Researcher: The binder is an antibody Fv covering a patch of strands and adjoining loops on the toxin CcdB.

The target sequence is: MAHLDVFRNPDATTASVIPYVVDVQSELLADLPTHVVIPLAYPEAIETPILRLNPKVGVGDTALVVLTQDMASVSNRLLRHPVANLSPQRDEILAALDFLFTGF

The starting binder is: VH: EVTLKESGPALVKPTQTLTLTCTFSGFSVSSESFTAGWIRQPPGKALEWLANIYAFDVISYNPSLKNRLTISKDTSKNQVVLTMTNMDPVDTATYYCARTQDYTFAVWGQGTMVTVSS VL: DIQMTQSPSSLSASVGDRVTITCLASEDIDEYLAWYQQKPGKAPKLLIYAASSLESGVPSRFSGSGSGTDYTLTISSLQPEDFATYYCQQDYSMYLTFGGGTKVEIK

Computed backbone of the complex, before any changes:
Amino acid sequence: MAHLDVFRNPDATTASVIPYVVDVQSELLADLPTHVVIPLAYPEAIETPILRLNPKVGVGDTALVVLTQDMASVSNRLLRHPVANLSPQRDEILAALDFLFTGF
Amino acid sequence: EVTLKESGPALVKPTQTLTLTCTFSGFSVSSESFTAGWIRQPPGKALEWLANIYAFDVISYNPSLKNRLTISKDTSKNQVVLTMTNMDPVDTATYYCARTQDYTFAVWGQGTMVTVSS
Amino acid sequence: DIQMTQSPSSLSASVGDRVTITCLASEDIDEYLAWYQQKPGKAPKLLIYAASSLESGVPSRFSGSGSGTDYTLTISSLQPEDFATYYCQQDYSMYLTFGGGTKVEIK
């Protein structure tokens, strides 16, 4: 399990709008029983995205939006078989987290 | 119609670095929706996936080879480039590039045979 | 790491036969499976994706089925152009893996 691994949304009831989650837990804390994840939603699911808060990312052919403000805790046992890793967009994701928490 | 063509050396010596290019026709490598991958096949053996590059430069590598592989785009030449370091005779294979559709390989190049020997 | 096991490794069949090829995954792959055909000296060709969806231009005699760990490619009436090697591939994980192949030969 690596920092910025992307997993299929474990909640089937929201998967049609939010197909994936990204694991933002640091690798130093990877053994904790829960991980902080951020939903990746289809762009049409967001009416007014905030550019610094909601960057675009890709999973396969699909463009998605990072819903940084909607982060959640999930059991690490639900995070199986990553479908992508977003390390190329690490700086944008970290900037969105900084914006969420500090406004900068 | 999208077509792909691999090019690179037919013969590489052990320890050398292999550089292969895949030239796309009918689709722009600079497109945000551009996706591609590399697969190899040793003579008489099964297919082995090497690397994919997706939208937003999201990259995945075969975990057994990740320290030897680099995949990148050259938008000026409309190419995808694969570099594989420290070549060994066991790496002798036909190397294919392909355009992905999500995580499947929808359009393949003709392949290029790379022989690794002294 | 998801391992794919194909069976049989080879088979012999006559034109008109119904042919079935099996692919077993080491874990549940939720129908994230593709099938490819490869003729000698040629690149592979995608036949089926998502376990059962037929790629454009592929004859309807090809079909895919299965769920969980067990998947099957069926050729309902084998034609002379179908003698080839067939590969399955899982795309449930970003670490893609192929089966070992099934060679279909003329009897």
């Amino acid at each position: 399990m690596a920092h910025l691994d992307v997993f299929r949304n474990p909640d089937a009831t929201t998967a049609s709008v939010i197909p994936y989650v990204v694991d933002v837990q640091s690798e130093l804390l990877a053994d904790l029983p829960t991980h902080v994840v951020i939903p990746l939603a289809y762009p049409e699911a967001i009416e007014t995205p905030i550019l610094r808060l909601n960057p675009k990312v890709g999973v396969g052919d699909t463009a998605l939006v990072v819903l940084t403000q909607d982060m959640a805790s999930v059991s690490n046992r639900l995070l199986r078989h990553p479908v992508a890793n977003l390390s190329p967009q690490r700086d944008e994701i970290l900037a969105a987290l900084d914006f969420l928490f500090t406004g900068f | 119609e999208v077509t792909l063509k691999e090019s690179g050396p037919a013969l590489v010596k052990p320890t050398q670095t292999l550089t292969l290019t895949c030239t796309f026709s009918g689709f722009s490598v600079s497109s945000e929706s551009f996706t591609a991958g590399w697969i190899r096949q040793p003579p008489g053996k099964a297919l082995e996936w090497l690397a994919n590059i997706y939208a937003f430069d999201v990259i995945s590598y075969n975990p057994s080879l990740k320290n030897r592989l680099t995949i990148s785009k050259d938008t000026s030449k409309n190419q995808v480039v694969l570099t594989m370091t420290n070549m060994d005779p066991v790496d002798t294979a036909t190397y294919y590039c392909a355009r992905t559709q999500d995580y499947t390989f929808a359009v393949w190049g003709q392949g290029t045979m790379v022989t690794v020997s002294s | 790491d998801i391992q794919m096991t194909q069976s049989p490794s080879s088979l012999s069949a006559s034109v008109g036969d119904r042919v079935t090829i099996t692919c077993l995954a080491s874990e549940d792959i939720d129908e994230y499976l593709a099938w490819y055909q490869q003729k000698p000296g040629k690149a592979p060709k995608l036949l089926i994706y998502a376990a059962s969806s037929l790629e454009s231009g592929v004859p309807s005699r090809f079909s895919g089925s299965g769920s969980g760990t067990d998947y099957t490619l069926t050729i309902s009436s084998l034609q002379p152009e179908d003698f080839a090697t067939y590969y399955c591939q899982q795309d449930y994980s970003m670490y893609l893996t192929f089966g070992g192949g099934t060679k279909v030969e003329i009897k």

Numbering is sequential along each chain. HC and LC mark the binder's heavy and light chains, and residues without a chain label belong to CcdB. What does this surface offer?

Modeller: It mixes exposed backbone and small hydrophobic side chains with charged residues. Every binding effect and structure we discuss is a computational prediction, not a measurement.

Researcher: The first candidate is HC p.Thr35Ala / LC p.Tyr92Ala. The threonine grazes Asp61, while the tyrosine rests against Arg8 and His81 and hydrogen-bonds to Arg8 through its backbone. What happens?

Modeller: Predicted binding is much stronger, so this becomes the template, the design that subsequent replacements build on. HC Ala35 sits against Asp61, and LC Ala92 keeps the backbone bond. HC Glu32 gains a salt bridge with Lys56 and the LC Asp91 backbone bonds to Arg8, although HC Asp102 loses some contact with Asp61. Smaller side chains may let the surfaces settle together, but neither replacement can be credited separately.

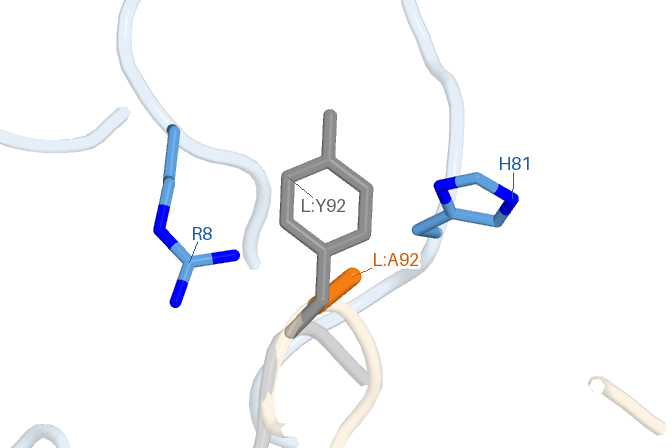
LC p.Tyr92Ala is shown near Arg8 and His81, with the old side chain gray, the new one orange and target residues blue. These views use one predicted model apiece and draw its polar contacts as dashes; the text counts only contacts that most of the models share.

Researcher: What about HC p.Phe56Tyr / LC p.Met94Ile? The phenylalanine contacts Lys56, Val57, Gly58, Ala63 and Gln89. The methionine lies along Pro82, Val83 and Ala84, sharing a backbone hydrogen bond with Pro82.

Modeller: The pair is computed to be highly unfavorable, and the template stays. No reliable bound arrangement emerges. The added hydroxyl or the branching might fit poorly.

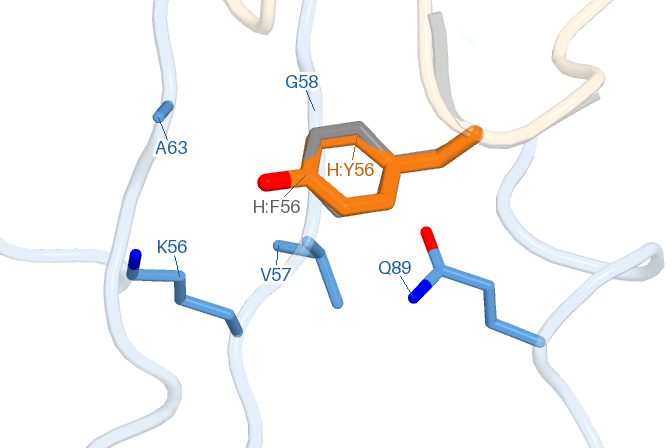
HC p.Phe56Tyr is shown among Lys56, Val57, Gly58, Ala63 and Gln89.

Researcher: In HC p.Tyr54Ser / HC p.Asp57Val, the outgoing residues touch Gly60 and Pro88, respectively. How does that compare?

Modeller: Predicted binding is about the same, and neither is kept. The serine still meets Gly60, while the valine only brushes Pro88. Contacts gained elsewhere with Val59 and His81 may offset one lost with Ala63.

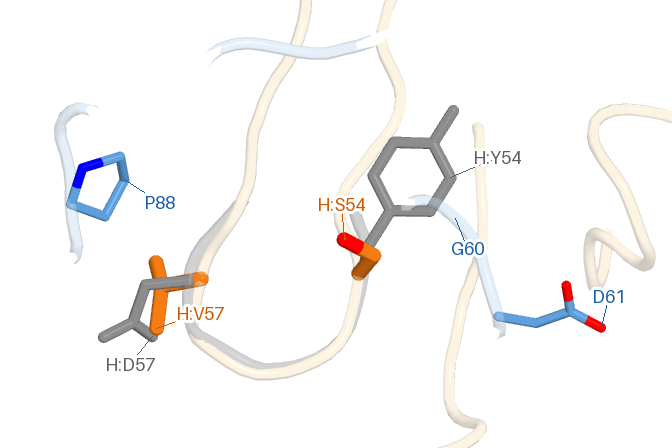
HC p.Tyr54Ser / HC p.Asp57Val appears with Gly60, Asp61 and Pro88.

Researcher: And HC p.Gln101Arg, where the glutamine hardly reaches Asp61?

Modeller: Computed binding is essentially unchanged, as is the template. Arginine also stays at the fringe of Asp61 and forms no salt bridge, which probably explains why its charge adds little.

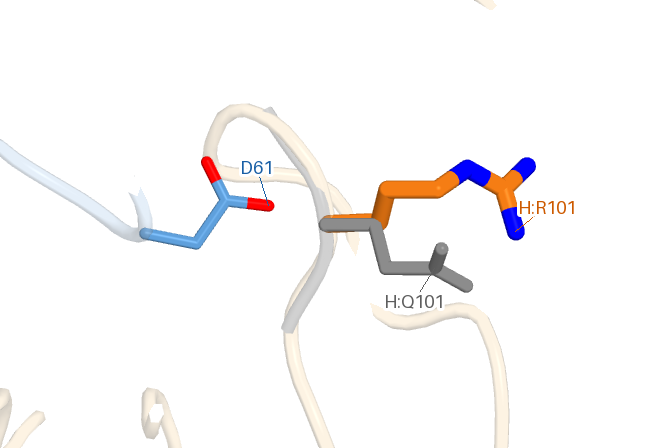
HC p.Gln101Arg is drawn beside Asp61.

Researcher: HC p.Tyr103Phe alters a tyrosine that leans on Gly60 and Val83 and hydrogen-bonds to their backbones. What is the effect?

Modeller: It is expected to enhance affinity and joins the template. Phenylalanine gives up those bonds but contacts Val59 as well as Gly60 and Val83, and LC Asp91 gains a salt bridge with Arg8. The hydroxyl's bonds may not have repaid the cost of removing it from water.

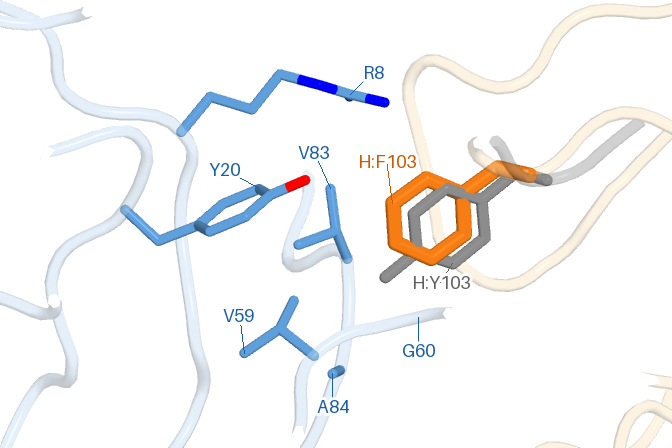
HC p.Tyr103Phe is shown with Arg8, Val59, Gly60 and Val83.

Researcher: HC p.Phe56His changes the ring lying against Lys56 through Gly58, Ala63 and Gln89. How does it fare?

Modeller: Computed binding goes down sharply, so phenylalanine stays. The binder cannot be placed with confidence. A smaller, more polar ring plausibly covers this patch less well.

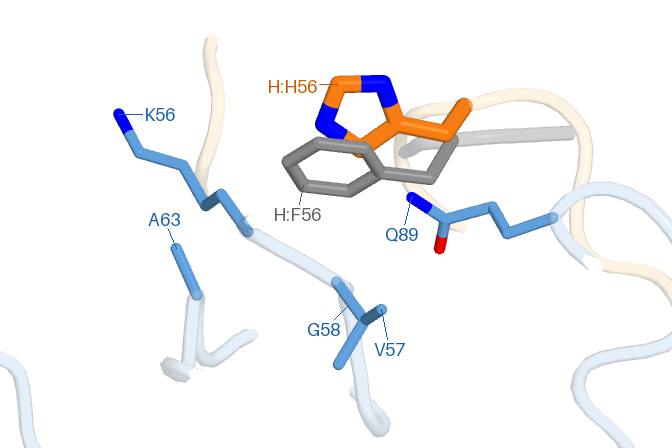
HC p.Phe56His is overlaid on the template's pose near Lys56, Gly58 and Ala63.

Researcher: LC Ser93 only skims His81 and Pro82. What does LC p.Ser93Trp do?

Modeller: Predicted binding is far weaker, and the candidate is dropped. There is no dependable structure to inspect, but tryptophan may be too bulky. Light contact need not mean spare room.

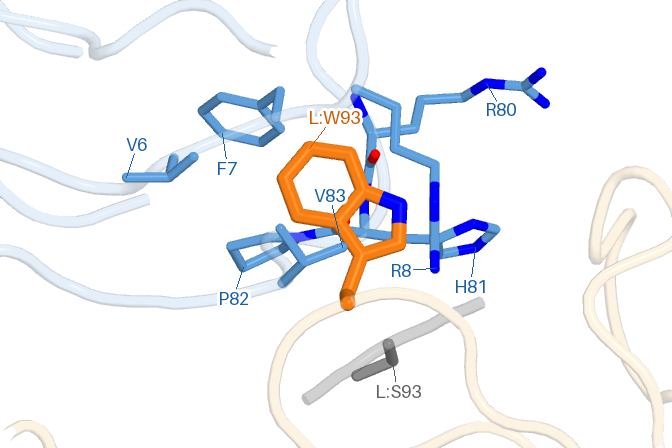
LC p.Ser93Trp is overlaid on the template's pose near Arg8, His81 and Pro82.

Researcher: Consider HC p.Phe56Ile / LC p.Asp91Gln. The phenylalanine covers the patch around Val57, and the aspartate holds Arg8 by a salt bridge and a backbone hydrogen bond.

Modeller: Together they are expected to reduce affinity greatly, and the template stands. The new contacts are uncertain. Losing the flat ring, the negative charge or both could be responsible.

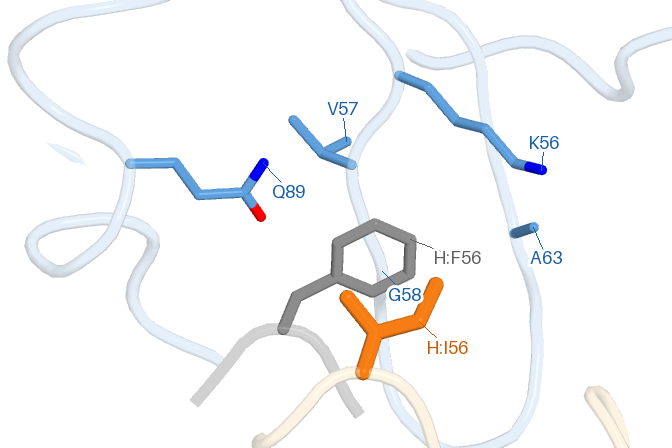
HC p.Phe56Ile appears among Lys56, Val57, Gly58, Ala63 and Gln89.

Researcher: What of LC p.Met94Phe, at the methionine running along Pro82, Val83 and Ala84?

Modeller: That is computed to be very unfavorable and is not kept. The bound geometry is unresolved, though a rigid ring probably cannot follow the surface as flexible methionine does.

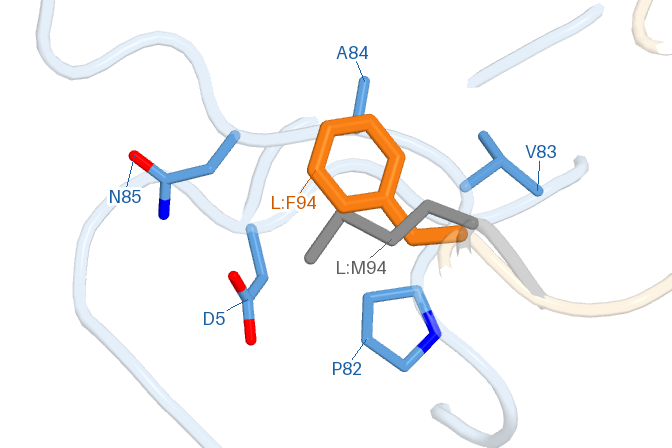
LC p.Met94Phe is overlaid on the template's pose beside Asp5 and Pro82 through Asn85.

Researcher: And LC p.Met94Lys, starting from those same contacts?

Modeller: Predicted binding is weaker, so methionine remains. Lysine preserves the backbone bond and touches the same residues, so the contacts alone do not explain the loss. Its unbranched chain may fit while its charge is costly to bury.

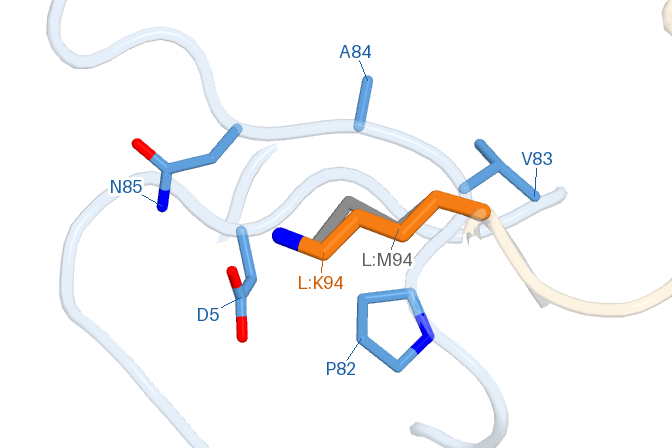
LC p.Met94Lys is drawn with Asp5 and Pro82 through Asn85.

Researcher: In HC p.Ser33Asn / HC p.Val58Pro, the serine lightly touches Asp61, and the valine brushes Gly58, Ala84, Asn85, Leu86 and Pro88. What follows?

Modeller: Computed binding goes down steeply, and both are discarded. No trustworthy complex results. Proline restricts the backbone and lacks an amide hydrogen, so it could distort the loop, but the asparagine may also contribute.

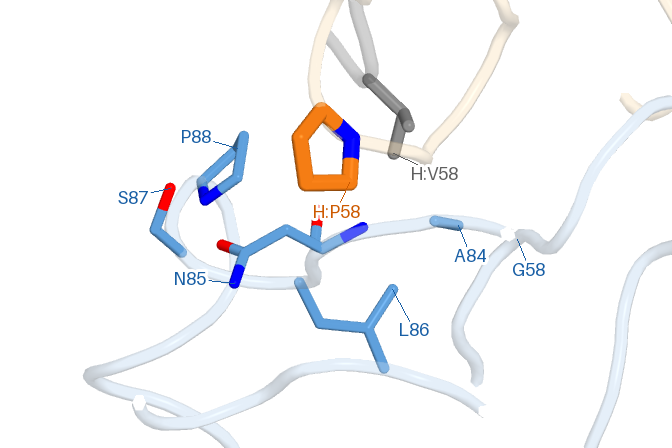
HC p.Val58Pro is overlaid on the template's pose near Gly58 and Ala84 through Pro88.

Researcher: How does LC p.Met94Ile do by itself, in place of the methionine against Pro82 through Ala84?

Modeller: It is expected to reduce affinity substantially, leaving the template as it is. Isoleucine retains the backbone bond and contact with Val83 and Ala84, but no longer packs against Pro82. Branching near the backbone seems ill suited here.

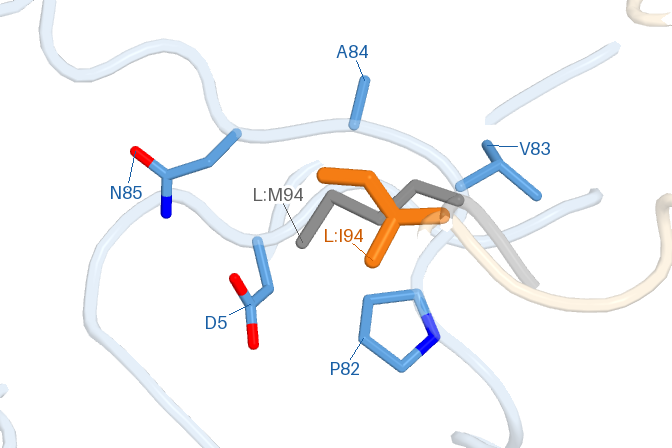
LC p.Met94Ile is shown beside Asp5 and Pro82 through Asn85.

Researcher: Take HC p.Phe103Leu / LC p.Glu27His. The ring meets Val59, Gly60 and Val83, while the glutamate touches and hydrogen-bonds to His81.

Modeller: Predicted binding is much weaker, and neither carries forward. The binder's placement is uncertain. Leucine may fill the ring's space poorly, or histidine may be a poorer partner for His81.

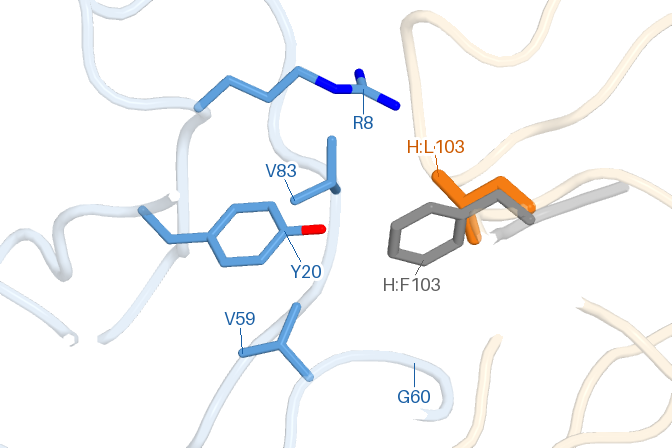
HC p.Phe103Leu appears with Arg8, Tyr20, Val59, Gly60 and Val83.

Researcher: What about HC p.Tyr54Asn / HC p.Gln101Arg? The tyrosine rests on Gly60, and the glutamine grazes Asp61.

Modeller: Computed binding goes up, and both enter the template. Asparagine hydrogen-bonds to the backbones of Gly58 and Gly60, HC Ala35 gains contact with Gly60, and arginine still scarcely reaches Asp61. Since the arginine alone made little difference on an earlier template, the asparagine is the likelier cause. Its amide suits the backbone that glycines leave accessible.

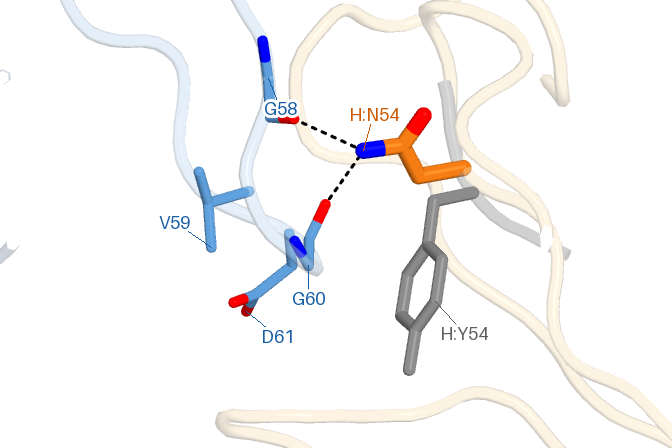
HC p.Tyr54Asn is drawn with Gly58, Val59, Gly60 and Asp61.

Researcher: LC p.Ser93Pro replaces the serine at the edge of His81 and Pro82. What is the result?

Modeller: It is computed to be roughly neutral, so serine stays. The proline and LC Ala92 both settle against His81, but LC Asp91 loses its salt bridge with Arg8. These changes may cancel.

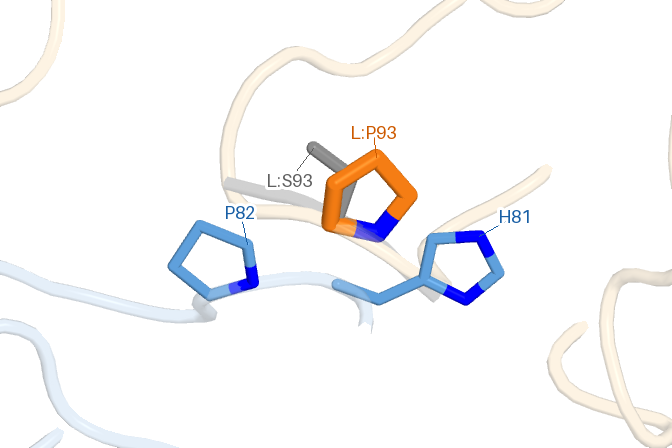
LC p.Ser93Pro is shown next to His81 and Pro82.

Researcher: And HC p.Phe56Gln / LC p.Glu27Tyr? The phenylalanine spans Lys56 through Gly58, Ala63 and Gln89, and the glutamate hydrogen-bonds to His81.

Modeller: Predicted binding is far weaker, and the pair is set aside. Glutamine contacts only Gly58, tyrosine touches His81 without the hydrogen bond, and HC Glu32 loses its packing against Lys56. Reduced coverage probably matters, though the effects cannot be separated.

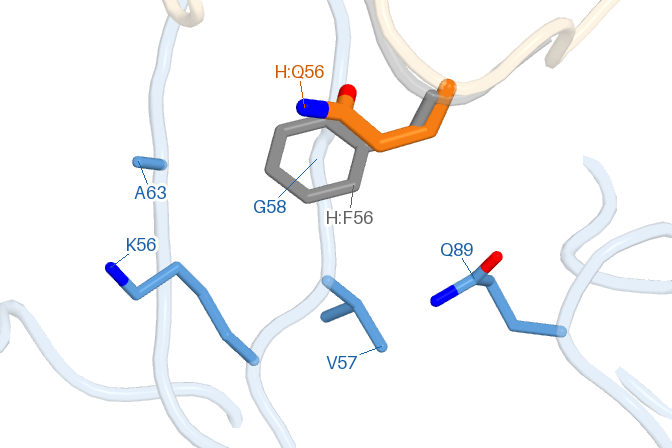
HC p.Phe56Gln is drawn among Lys56, Val57, Gly58, Ala63 and Gln89.

Researcher: Which design is best overall?

Modeller: It carries HC p.Thr35Ala / HC p.Tyr54Asn / HC p.Gln101Arg / HC p.Tyr103Phe / LC p.Tyr92Ala. Its predicted binding is much stronger than the starting binder's, and its interface is confidently modelled.

Its sequence is: VH: EVTLKESGPALVKPTQTLTLTCTFSGFSVSSESFAAGWIRQPPGKALEWLANINAFDVISYNPSLKNRLTISKDTSKNQVVLTMTNMDPVDTATYYCARTRDFTFAVWGQGTMVTVSS VL: DIQMTQSPSSLSASVGDRVTITCLASEDIDEYLAWYQQKPGKAPKLLIYAASSLESGVPSRFSGSGSGTDYTLTISSLQPEDFATYYCQQDASMYLTFGGGTKVEIK

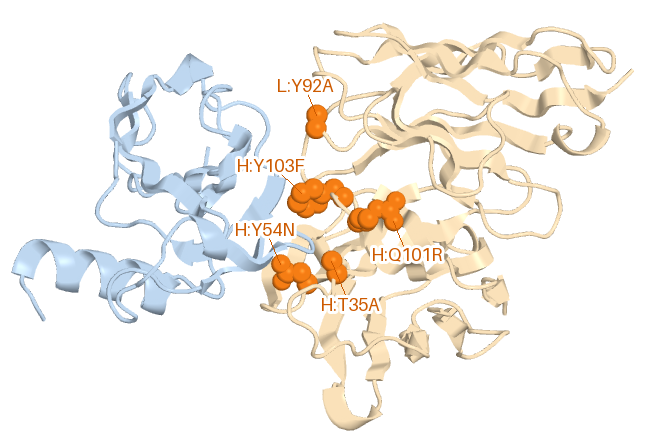
The whole final complex shows CcdB in pale blue and the binder in pale orange, with side chains that differ from the start as orange spheres.

Researcher: What does this target want from a binder?

Modeller: The predictions favor phenylalanine at HC 56, over the patch around Val57, and at HC 103, against Val59, Gly60 and Val83. At LC 94 they favor methionine, which lays an unbranched, uncharged chain along Pro82 through Ala84.

Around these, the preferred design supplies polar partners: HC Asn54 for the glycine backbones, HC Glu32 for Lys56, LC Asp91 for Arg8 and LC Glu27 for His81. Small residues at HC 35 and LC 92 are favored as a pair.

The predictions argue against histidine at HC 56, tryptophan at LC 93, and a ring, branch or positive charge at LC 94. Other replacements at HC 56, proline at HC 58, leucine at HC 103 and loss of the acids at LC 27 or LC 91 also look risky, though that evidence comes only from paired replacements.